# Antibody Fv variants against a Bacillota helix-turn-helix regulator

The target is a helix-turn-helix transcriptional regulator from Bacillota.

Target sequence: MIRYKFEILKELKKRGYSAYALRTKKVFGERTLTDLRHGKPVLSDKNLSILCRLLDMQPGDLLEYVPDPETDQTAERLNSD

Starting Fv, with heavy (H:) and light (L:) chains each numbered sequentially: VH: EVKLVESEGGLVQPGSSMKFSCTASGFTISDYNMAWVRQVPGKGLEWVANIYPIQGSTDYLDSLKSRFIISRDNAKNILYLQMSSLKSEDTATYYCAREGNGFALDYWGQGTTLTVSS VL: DIVMTQSQKFMSTSVGDRVSVTCKASQNVEQLVAWYQQKPGQSPKALIYSASNRYSGVPDRFTGSGSGTDFTLTINNVQSEDLAYFCQQGLTPKDTFGGGTKLEIK

The predicted pose of the binder on its target:
Amino acid sequence: MIRYKFEILKELKKRGYSAYALRTKKVFGERTLTDLRHGKPVLSDKNLSILCRLLDMQPGDLLEYVPDPETDQTAERLNSD
Amino acid sequence: EVKLVESEGGLVQPGSSMKFSCTASGFTISDYNMAWVRQVPGKGLEWVANIYPIQGSTDYLDSLKSRFIISRDNAKNILYLQMSSLKSEDTATYYCAREGNGFALDYWGQGTTLTVSS
Amino acid sequence: DIVMTQSQKFMSTSVGDRVSVTCKASQNVEQLVAWYQQKPGQSPKALIYSASNRYSGVPDRFTGSGSGTDFTLTINNVQSEDLAYFCQQGLTPKDTFGGGTKLEIK
């Protein structure tokens, strides 16, 4: 799965971007703010670009891939022969 | 480089309409909150309108919302300000500006002057 | 509306001096204040965002401070140019600006 490396809204707040300010300035829609609050990755080109700009980070600085057990088992089966 | 260039200003009579354009280069305008700000000579700055990134919703100075329309053409990377029912009080230099970090206006155009006079 | 007040419209100073330009917000604006420099006949130039962060290329003689309602732009080693300085709050959809402070160089 893809997940954030840290709490996005907490890090934005440290940079002066309170959730209130992000909403009033219409930086993100309410769906996106809800996803950020719950740690759900925001993967649209536009919203991810905004996140990277506000945090001064590359996508790889804020996101990571964590393999799931089914993917690992599939790779192991392919190598057993 | 980021660059904003407003169209030529003009002298118009009260009640007339005028449209300013602002050509942006070095960034995609639909990714930023874009603003028009005006300044009467020797006076302070007054925010006029914003168009927000992505969906392009807008906000206006209350006294202007019935007469002024901010819009953009994302394909041409151009911001617009349509002004109607112009009054002498609208005489000012108009700036196109980009909202950056901290919601500051980090880049401004050179400004374009509207004169409303009979 | 959030009113940004720069109580001094003019400040007399000399080249090389240290001056402080103040800005007071009518409500808490968190740290979301910017400072601008404007030369006569030119558009404003952004100096400071989020109260204390300098934009790239802005000399370190410009220092911003404050939070909440009281904000200060400190200018060290004042230059000989006739310049104006404006604050701006960016917390609300309607940006509001201070009336400006012009340095009068002796």
């Amino acid at each position: 799965m893809i997940r954030y490396k840290f709490e996005i809204l907490k890090e934005l707040k440290k940079r002066g971007y309170s959730a209130y300010a992000l909403r009033t300035k219409k930086v993100f829609g309410e769906r996106t703010l809800t996803d950020l609050r719950h740690g759900k990755p925001v993967l649209s080109d536009k919203n991810l670009s905004i996140l990277c700009r506000l945090l001064d980070m590359q996508p790889g600085d804020l996101l990571e891939y964590v393999p799931d057990p089914e993917t690992d088992q599939t790779a192991e089966r392919l190598n057993s022969d | 480089e980021v660059k904003l260039v407003e169209s030529e200003g003009g002298l118009v009579q009260p009640g007339s309409s005028m449209k300013f354009s602002c050509t942006a280069s070095g960034f995609t305008i639909s990714d930023y909150n874009m603003a028009w700000v005006r300044q009467v000579p020797g006076k302070g700055l007054e925010w006029v309108a914003n168009i927000y990134p992505i969906q392009g919703s807008t906000d206006y100075l209350d006294s202007l919302k019935s007469r002024f329309i901010i819009s953009r053409d994302n394909a041409k990377n151009i911001l617009y300000l349509q002004m109607s029912s112009l009054k002498s009080e609208d005489t000012a230099t108009y700036y196109c500006a980009r909202e950056g970090n901290g919601f500051a206006l980090d880049y401004w155009g050179q400004g374009t002057t509207l004169t409303v006079s009979s | 509306d959030i009113v940004m007040t720069q109580s001094q419209k003019f400040m007399s100073t000399s080249v090389g001096d240290r001056v402080s330009v103040t800005c007071k917000a009518s409500q808490n604006v968190e740290q979301l204040v910017a400072w601008y420099q404007q030369k006569p006949g030119q558009s404003p130039k952004a100096l400071i965002y989020s109260a204390s962060n300098r934009y790239s290329g802005v000399p370190d003689r410009f220092t911003g401070s404050g939070s909440g309602t009281d904000f200060t732009l400190t200018i060290n080693n004042v230059q000989s140019e006739d310049l104006a300085y404006f604050c701006q709050q960016g917390l609300t959809p309607k940006d509001t600006f201070g009336g400006g402070t012009k340095l009068e160089i002796k």

All structures and binding outcomes here are computational predictions, and none comes from an experiment.

## CDR-H1, CDR-H3 and the light-chain loops

Trial 1, H:Tyr32Asp/L:Leu32Lys, is predicted to be severely damaging relative to the reference, the best design so far and at this point the starting Fv. H:Tyr32 originally rests against target Arg53, while L:Leu32 grazes target Gly16 and Ala21. The variant cannot be placed reliably on the target, so its contacts are unknown. Losing an aromatic surface beside arginine could be costly, as could bringing lysine toward a basic site.

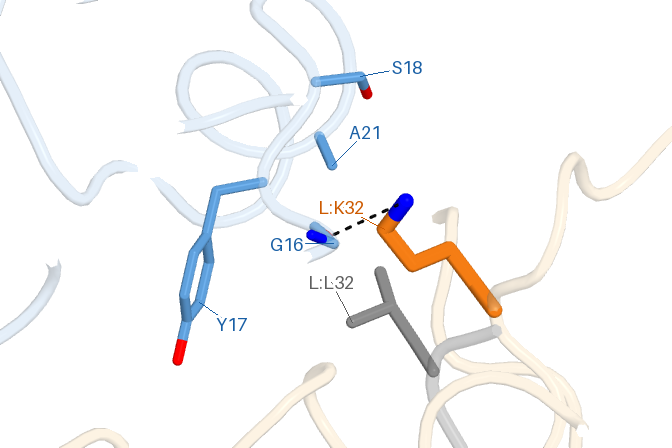
L:Leu32Lys near target Gly16, Tyr17, Ser18 and Ala21, with the old side chain gray, the new one orange and target residues blue. These views use one predicted model apiece and draw its polar contacts as dashes; the text counts only contacts that most of the models share.

In trial 2, H:Phe103Tyr/L:Thr92Gln is strongly disfavored by the calculation. In the reference, H:Phe103 nestles among target Tyr17, Ala21, Lys25 and Val27, and L:Thr92 makes a backbone hydrogen bond with target Lys25. No dependable binding geometry emerges after the swaps. A hydroxyl may be hard to accommodate on that largely nonpolar surface, although the light-chain swap could also contribute.

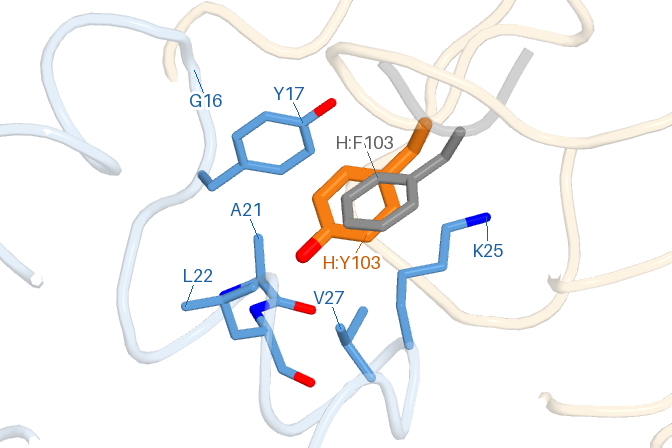
H:Phe103Tyr with target Tyr17, Ala21, Leu22, Lys25 and Val27.

Trial 3 introduces L:Leu32His/L:Pro93Glu, which is expected to reduce affinity. L:Leu32 has only glancing contacts, whereas L:Pro93 lies against target Thr24. The variant's placement is uncertain. Replacing proline removes both a small nonpolar surface and a backbone constraint, which may unsettle CDR-L3, but this pair does not separate the two effects.

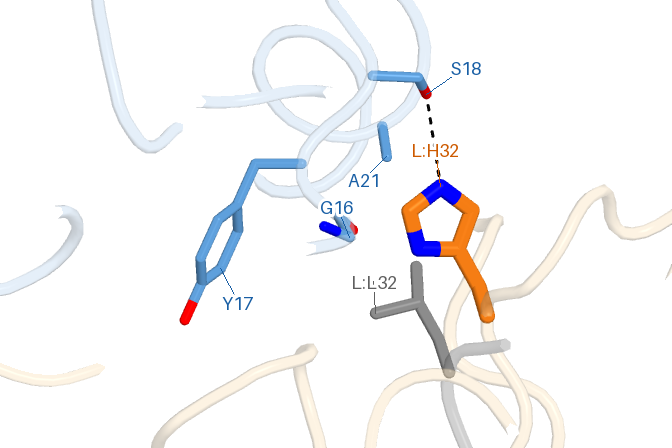
L:Leu32His beside target Gly16, Tyr17, Ser18 and Ala21.

For H:Ile54Val/H:Phe103Gly, trial 4, the calculation predicts a large loss of affinity. The swaps shorten the side chain lying against target Lys46 and delete the ring seated between target Tyr17 and Val27. Again no credible complex forms. Glycine would leave a gap and loosen CDR-H3, making it the likelier cause, though this remains an inference.

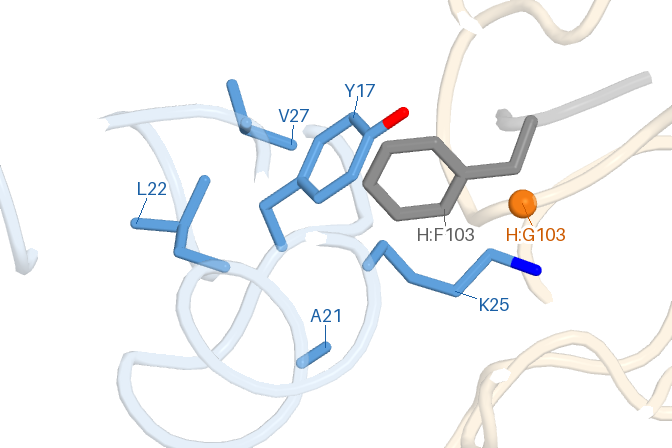
H:Phe103Gly amid target Tyr17, Ala21, Leu22, Lys25 and Val27.

## Around target Arg15 to Ala21, and Arg53

Trial 5 makes the single swap L:Leu32Thr and is predicted to be tolerated, with no appreciable change. The smaller threonine gives up the faint contacts with target Gly16 and Ala21 and forms no persistent replacement. The leucine therefore seems to contribute little, and the reference is retained.

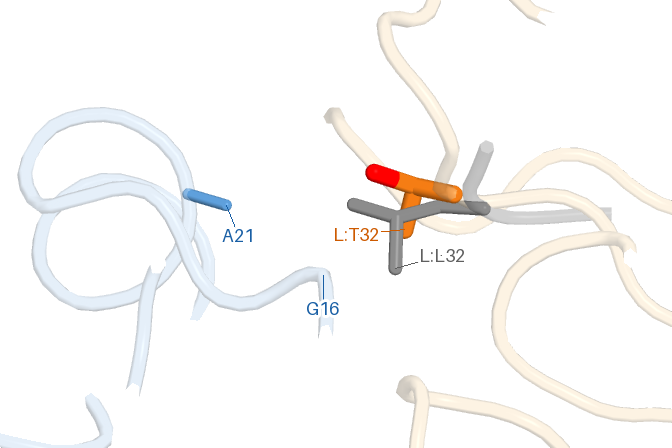
L:Leu32Thr opposite target Gly16 and Ala21.

H:Asn101Leu/L:Leu32His, in trial 6, is expected to leave affinity essentially unchanged and is not adopted. Like the asparagine, H:Leu101 only brushes target Tyr17 and Arg53, now also reaching Leu54. L:His32 hydrogen-bonds to the target Gly16 backbone and leans on Tyr17 and Ala21, while H:Phe103 extends its contact to target Leu22. These additions bring no net benefit, perhaps because burying a polar ring has its own cost. Since histidine is accommodated here, L:Pro93Glu becomes the stronger suspect in trial 3.

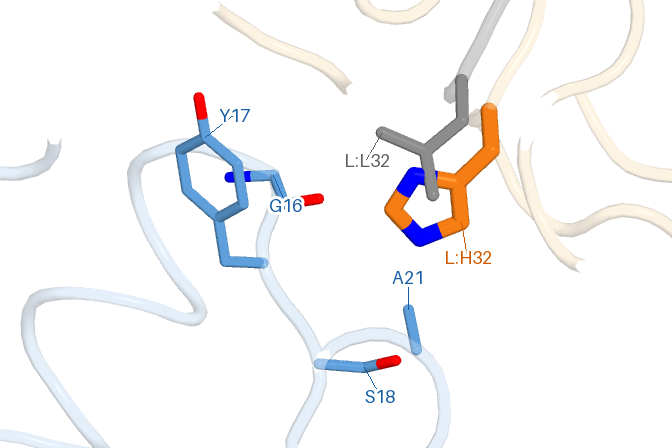
L:Leu32His with target Gly16, Tyr17, Ser18 and Ala21.

Trial 7, H:Phe103Trp/L:Ser50Glu, is expected to reduce affinity sharply. L:Ser50 skims target Arg15, so glutamate could in principle form a salt bridge there, but the complex is too uncertain to show one. Tryptophan may be too bulky for the space that H:Phe103 fills between target Tyr17 and Val27.

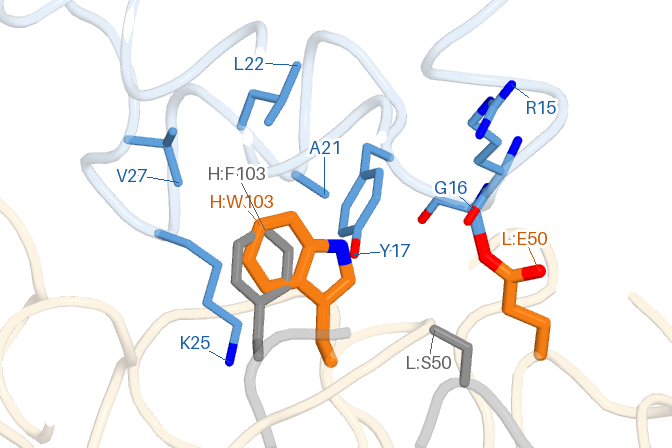
H:Phe103Trp and L:Ser50Glu with target Arg15, Tyr17, Ala21, Lys25 and Val27.

The calculation disfavors trial 8, L:Glu30Leu/L:Gly90Ile. In the reference, L:Glu30 hydrogen-bonds to target Ser18, and L:Gly90 is in marginal contact with target Lys25. The variant has no well-defined position on the target. A leucine side chain cannot supply that hydrogen bond, and a branched residue in place of glycine may strain CDR-L3; either could account for the loss.

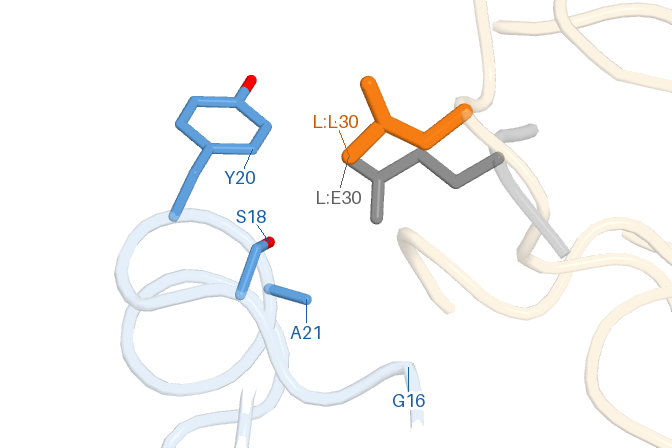
L:Glu30Leu near target Gly16, Ser18, Tyr20 and Ala21.

Trial 9 combines H:Phe103Trp/L:Glu30Lys and is predicted to be highly damaging. The swaps enlarge the central ring and reverse the charge of the residue bonded to target Ser18, and no trustworthy complex results. Every variant that replaces H:Phe103 fares far worse, suggesting a close fit for phenylalanine, although each also carries a second swap.

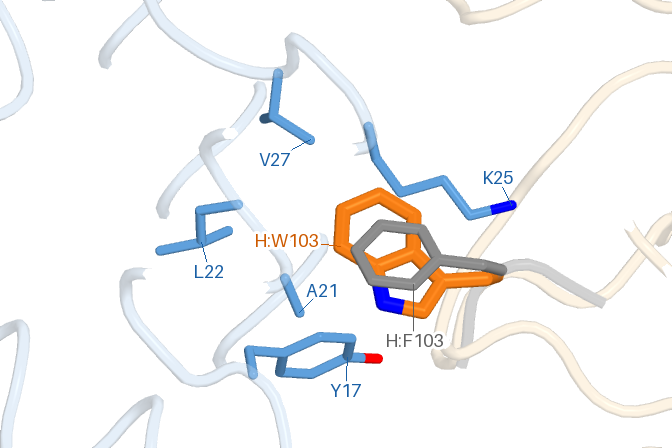
H:Phe103Trp among target Tyr17, Ala21, Leu22, Lys25 and Val27.

In trial 10, H:Gly100Arg/L:Gln31Asn is disfavored by the calculation. H:Gly100 has no persistent target contact, and L:Gln31 only grazes target Gly16, so lost contacts explain little. The variant's geometry is unresolved. Arginine might distort CDR-H3 or be repelled by target Arg53.

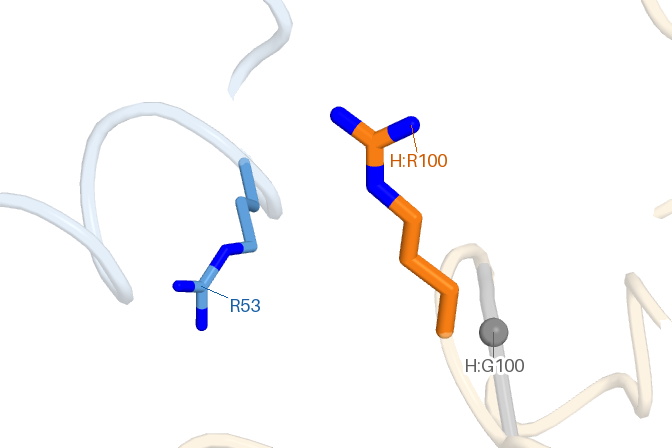
H:Gly100Arg and target Arg53.

## The loops facing target Lys25, Lys26 and Lys46

Trial 11, H:Ile54Asp, is predicted to be advantageous and becomes the reference. The isoleucine lies against target Lys46, whereas the aspartate holds no lasting contact with the target. Elsewhere, H:Asn33 gains a hydrogen bond to the target Lys25 backbone. The benefit belongs to this one swap, but its mechanism is indirect: an acidic group may suit the lysine-rich surroundings, or the loops may settle differently. No salt bridge to the new aspartate appears.

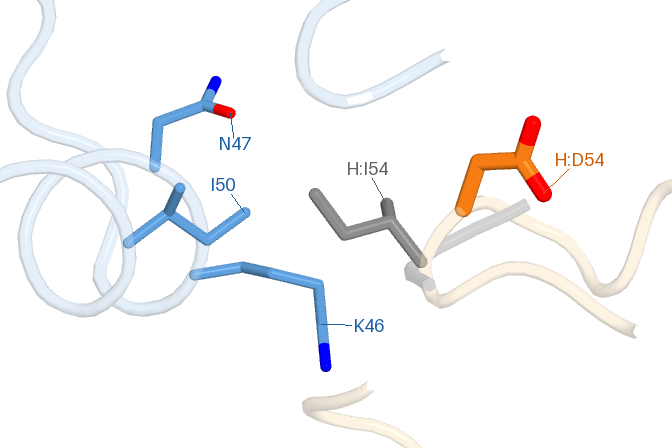
H:Ile54Asp near target Lys46, Asn47 and Ile50.

L:Gly90Ile/L:Leu91His, trial 12, is expected to reduce affinity and is set aside. L:Leu91 covers target Tyr20 and Ala21 and makes a backbone hydrogen bond with Thr24; histidine keeps only the Tyr20 contact. L:Ile90 touches target Lys25 as lightly as glycine does, and the L:Thr92 backbone bond to that lysine disappears. A new contact between H:Ser57 and target Lys26 evidently does not compensate. Leucine may fit this helical surface better, but L:Gly90Ile, shared with trial 8, could itself displace the loop.

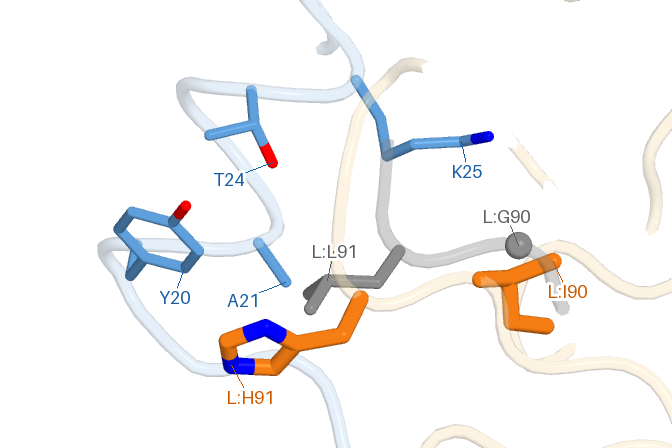
L:Leu91His and L:Gly90Ile with target Tyr20, Ala21, Thr24 and Lys25.

The calculation favors trial 13, H:Ser30Arg/H:Pro53Leu, and both swaps enter the reference. H:Pro53 makes only slight contact with target Lys46, whereas leucine rests on target Val27 and forms a backbone hydrogen bond with Lys46. H:Arg30 loses the serine's backbone bond to Lys46 and puts a positive charge close to it. H:Asp54 and H:Ser57 now lie against target Lys26, while H:Asp59 loses its salt bridge to that residue. Added nonpolar contact and a backbone freed from proline plausibly outweigh these costs, although neither swap is tested alone.

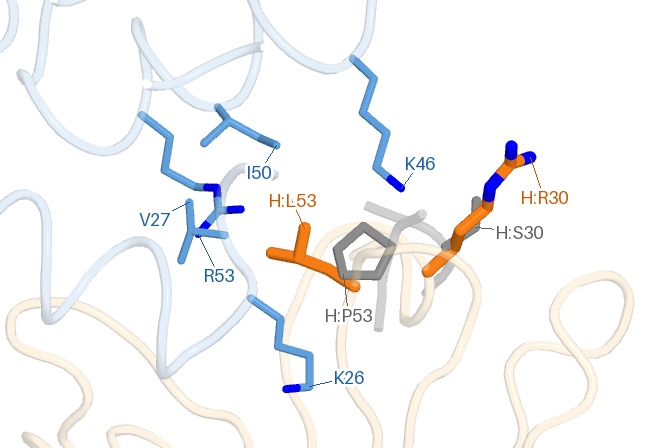
H:Pro53Leu and H:Ser30Arg with target Lys26, Val27, Lys46, Ile50 and Arg53.

## The margins of the interface

Trial 14, H:Asn101Asp, is predicted to be tolerated without benefit, leaving the reference in place. Both side chains just reach target Tyr17, and L:Gln31 gains a hydrogen bond to the target Gly16 backbone. Together with trial 6, this suggests that H:101 is too loosely engaged for its chemistry to matter much.

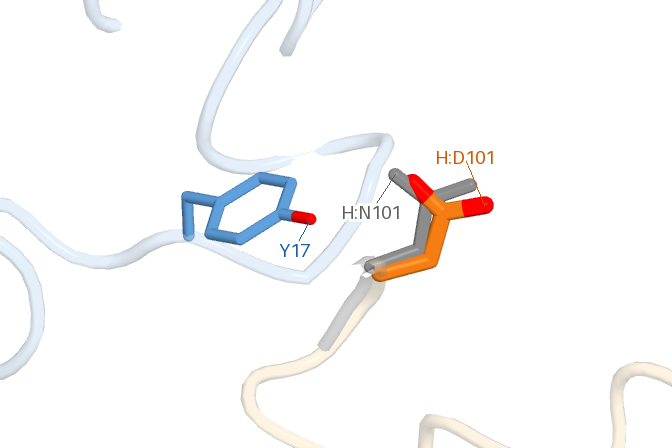
H:Asn101Asp beside target Tyr17.

With H:Asp59Ser in trial 15, predicted affinity stays about the same, and the swap is not kept. The aspartate by now only grazes target Lys26. Serine has no stable target contact, and H:Ser57 also comes away from Lys26. With the salt bridge already gone, there is presumably little left to lose.

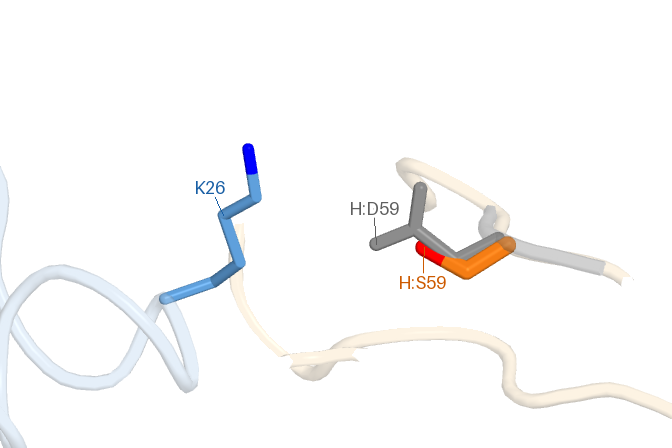
H:Asp59Ser and target Lys26.

Trial 16, H:Asp106Gln/L:Gln31Val, is expected to enhance affinity and is carried forward. Neither residue at H:106 engages the target consistently, and L:Val31 brushes target Gly16 much as glutamine does. The L:Thr92 backbone bond to target Lys25 is lost, so that bond appears dispensable. The contacts do not explain the gain, which cannot be assigned to either swap.

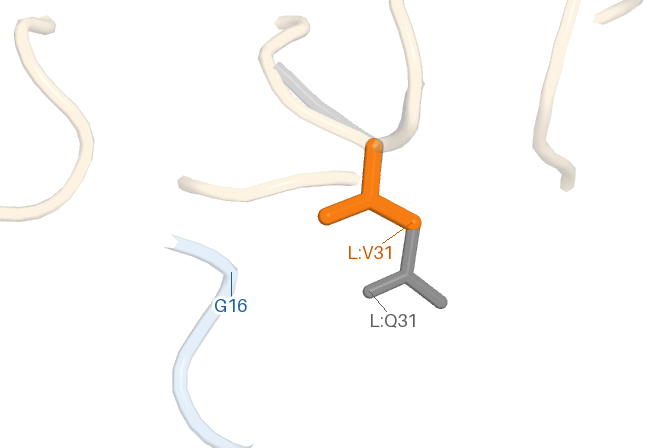
L:Gln31Val near target Gly16.

## The interface as a whole

The best design is that of trial 16, carrying H:Ser30Arg/H:Pro53Leu/H:Ile54Asp/H:Asp106Gln/L:Gln31Val. The calculation strongly favors it over the starting Fv and models its interface with confidence.

Final sequence: VH: EVKLVESEGGLVQPGSSMKFSCTASGFTIRDYNMAWVRQVPGKGLEWVANIYLDQGSTDYLDSLKSRFIISRDNAKNILYLQMSSLKSEDTATYYCAREGNGFALQYWGQGTTLTVSS VL: DIVMTQSQKFMSTSVGDRVSVTCKASQNVEVLVAWYQQKPGQSPKALIYSASNRYSGVPDRFTGSGSGTDFTLTINNVQSEDLAYFCQQGLTPKDTFGGGTKLEIK

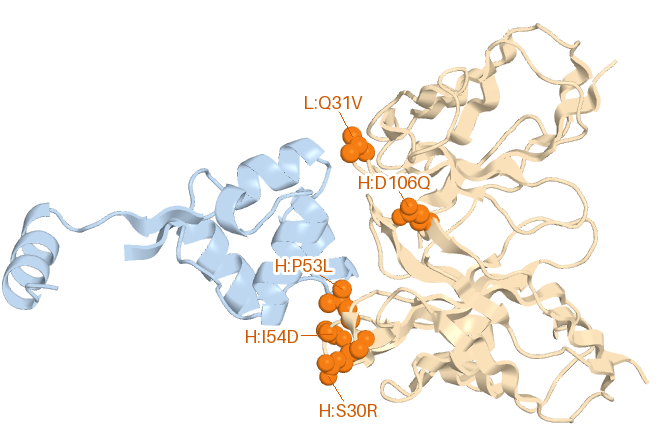
The final complex, with the target pale blue, the binder pale orange and side chains that differ from the start as orange spheres.

The predictions favor a nonpolar center with polar partners around it. H:Phe103 sits among target Tyr17, Ala21, Leu22, Lys25 and Val27, and the adjacent H:Gly102 makes a backbone hydrogen bond with Tyr17. L:Leu91 and L:Pro93 cover the helical surface at target Tyr20, Ala21 and Thr24. Target Lys25 pairs with the acidic H:Glu99 and L:Asp95, and its backbone bonds to H:Asn33. Aromatic H:Tyr52 lies along target Lys25 and Lys26, H:Tyr32 rests on target Arg53, and L:Glu30 provides a hydrogen-bond partner for target Ser18. In CDR-H2, the favored combination is an aliphatic H:Leu53 against target Val27 and an acidic H:Asp54 beside Lys26, both making backbone bonds with Lys46.

The predictions argue against resizing or hydroxylating H:Phe103, replacing L:Glu30 with a nonpolar or basic residue, adding bulk at H:Gly100 or L:Gly90, and exchanging H:Tyr32, L:Leu91 or L:Pro93 for polar or charged residues. All of these cautions rest on paired swaps. H:101, L:32 and, once CDR-H2 is remodeled, H:59 offer more latitude, but extra contacts at these margins are not by themselves expected to improve affinity.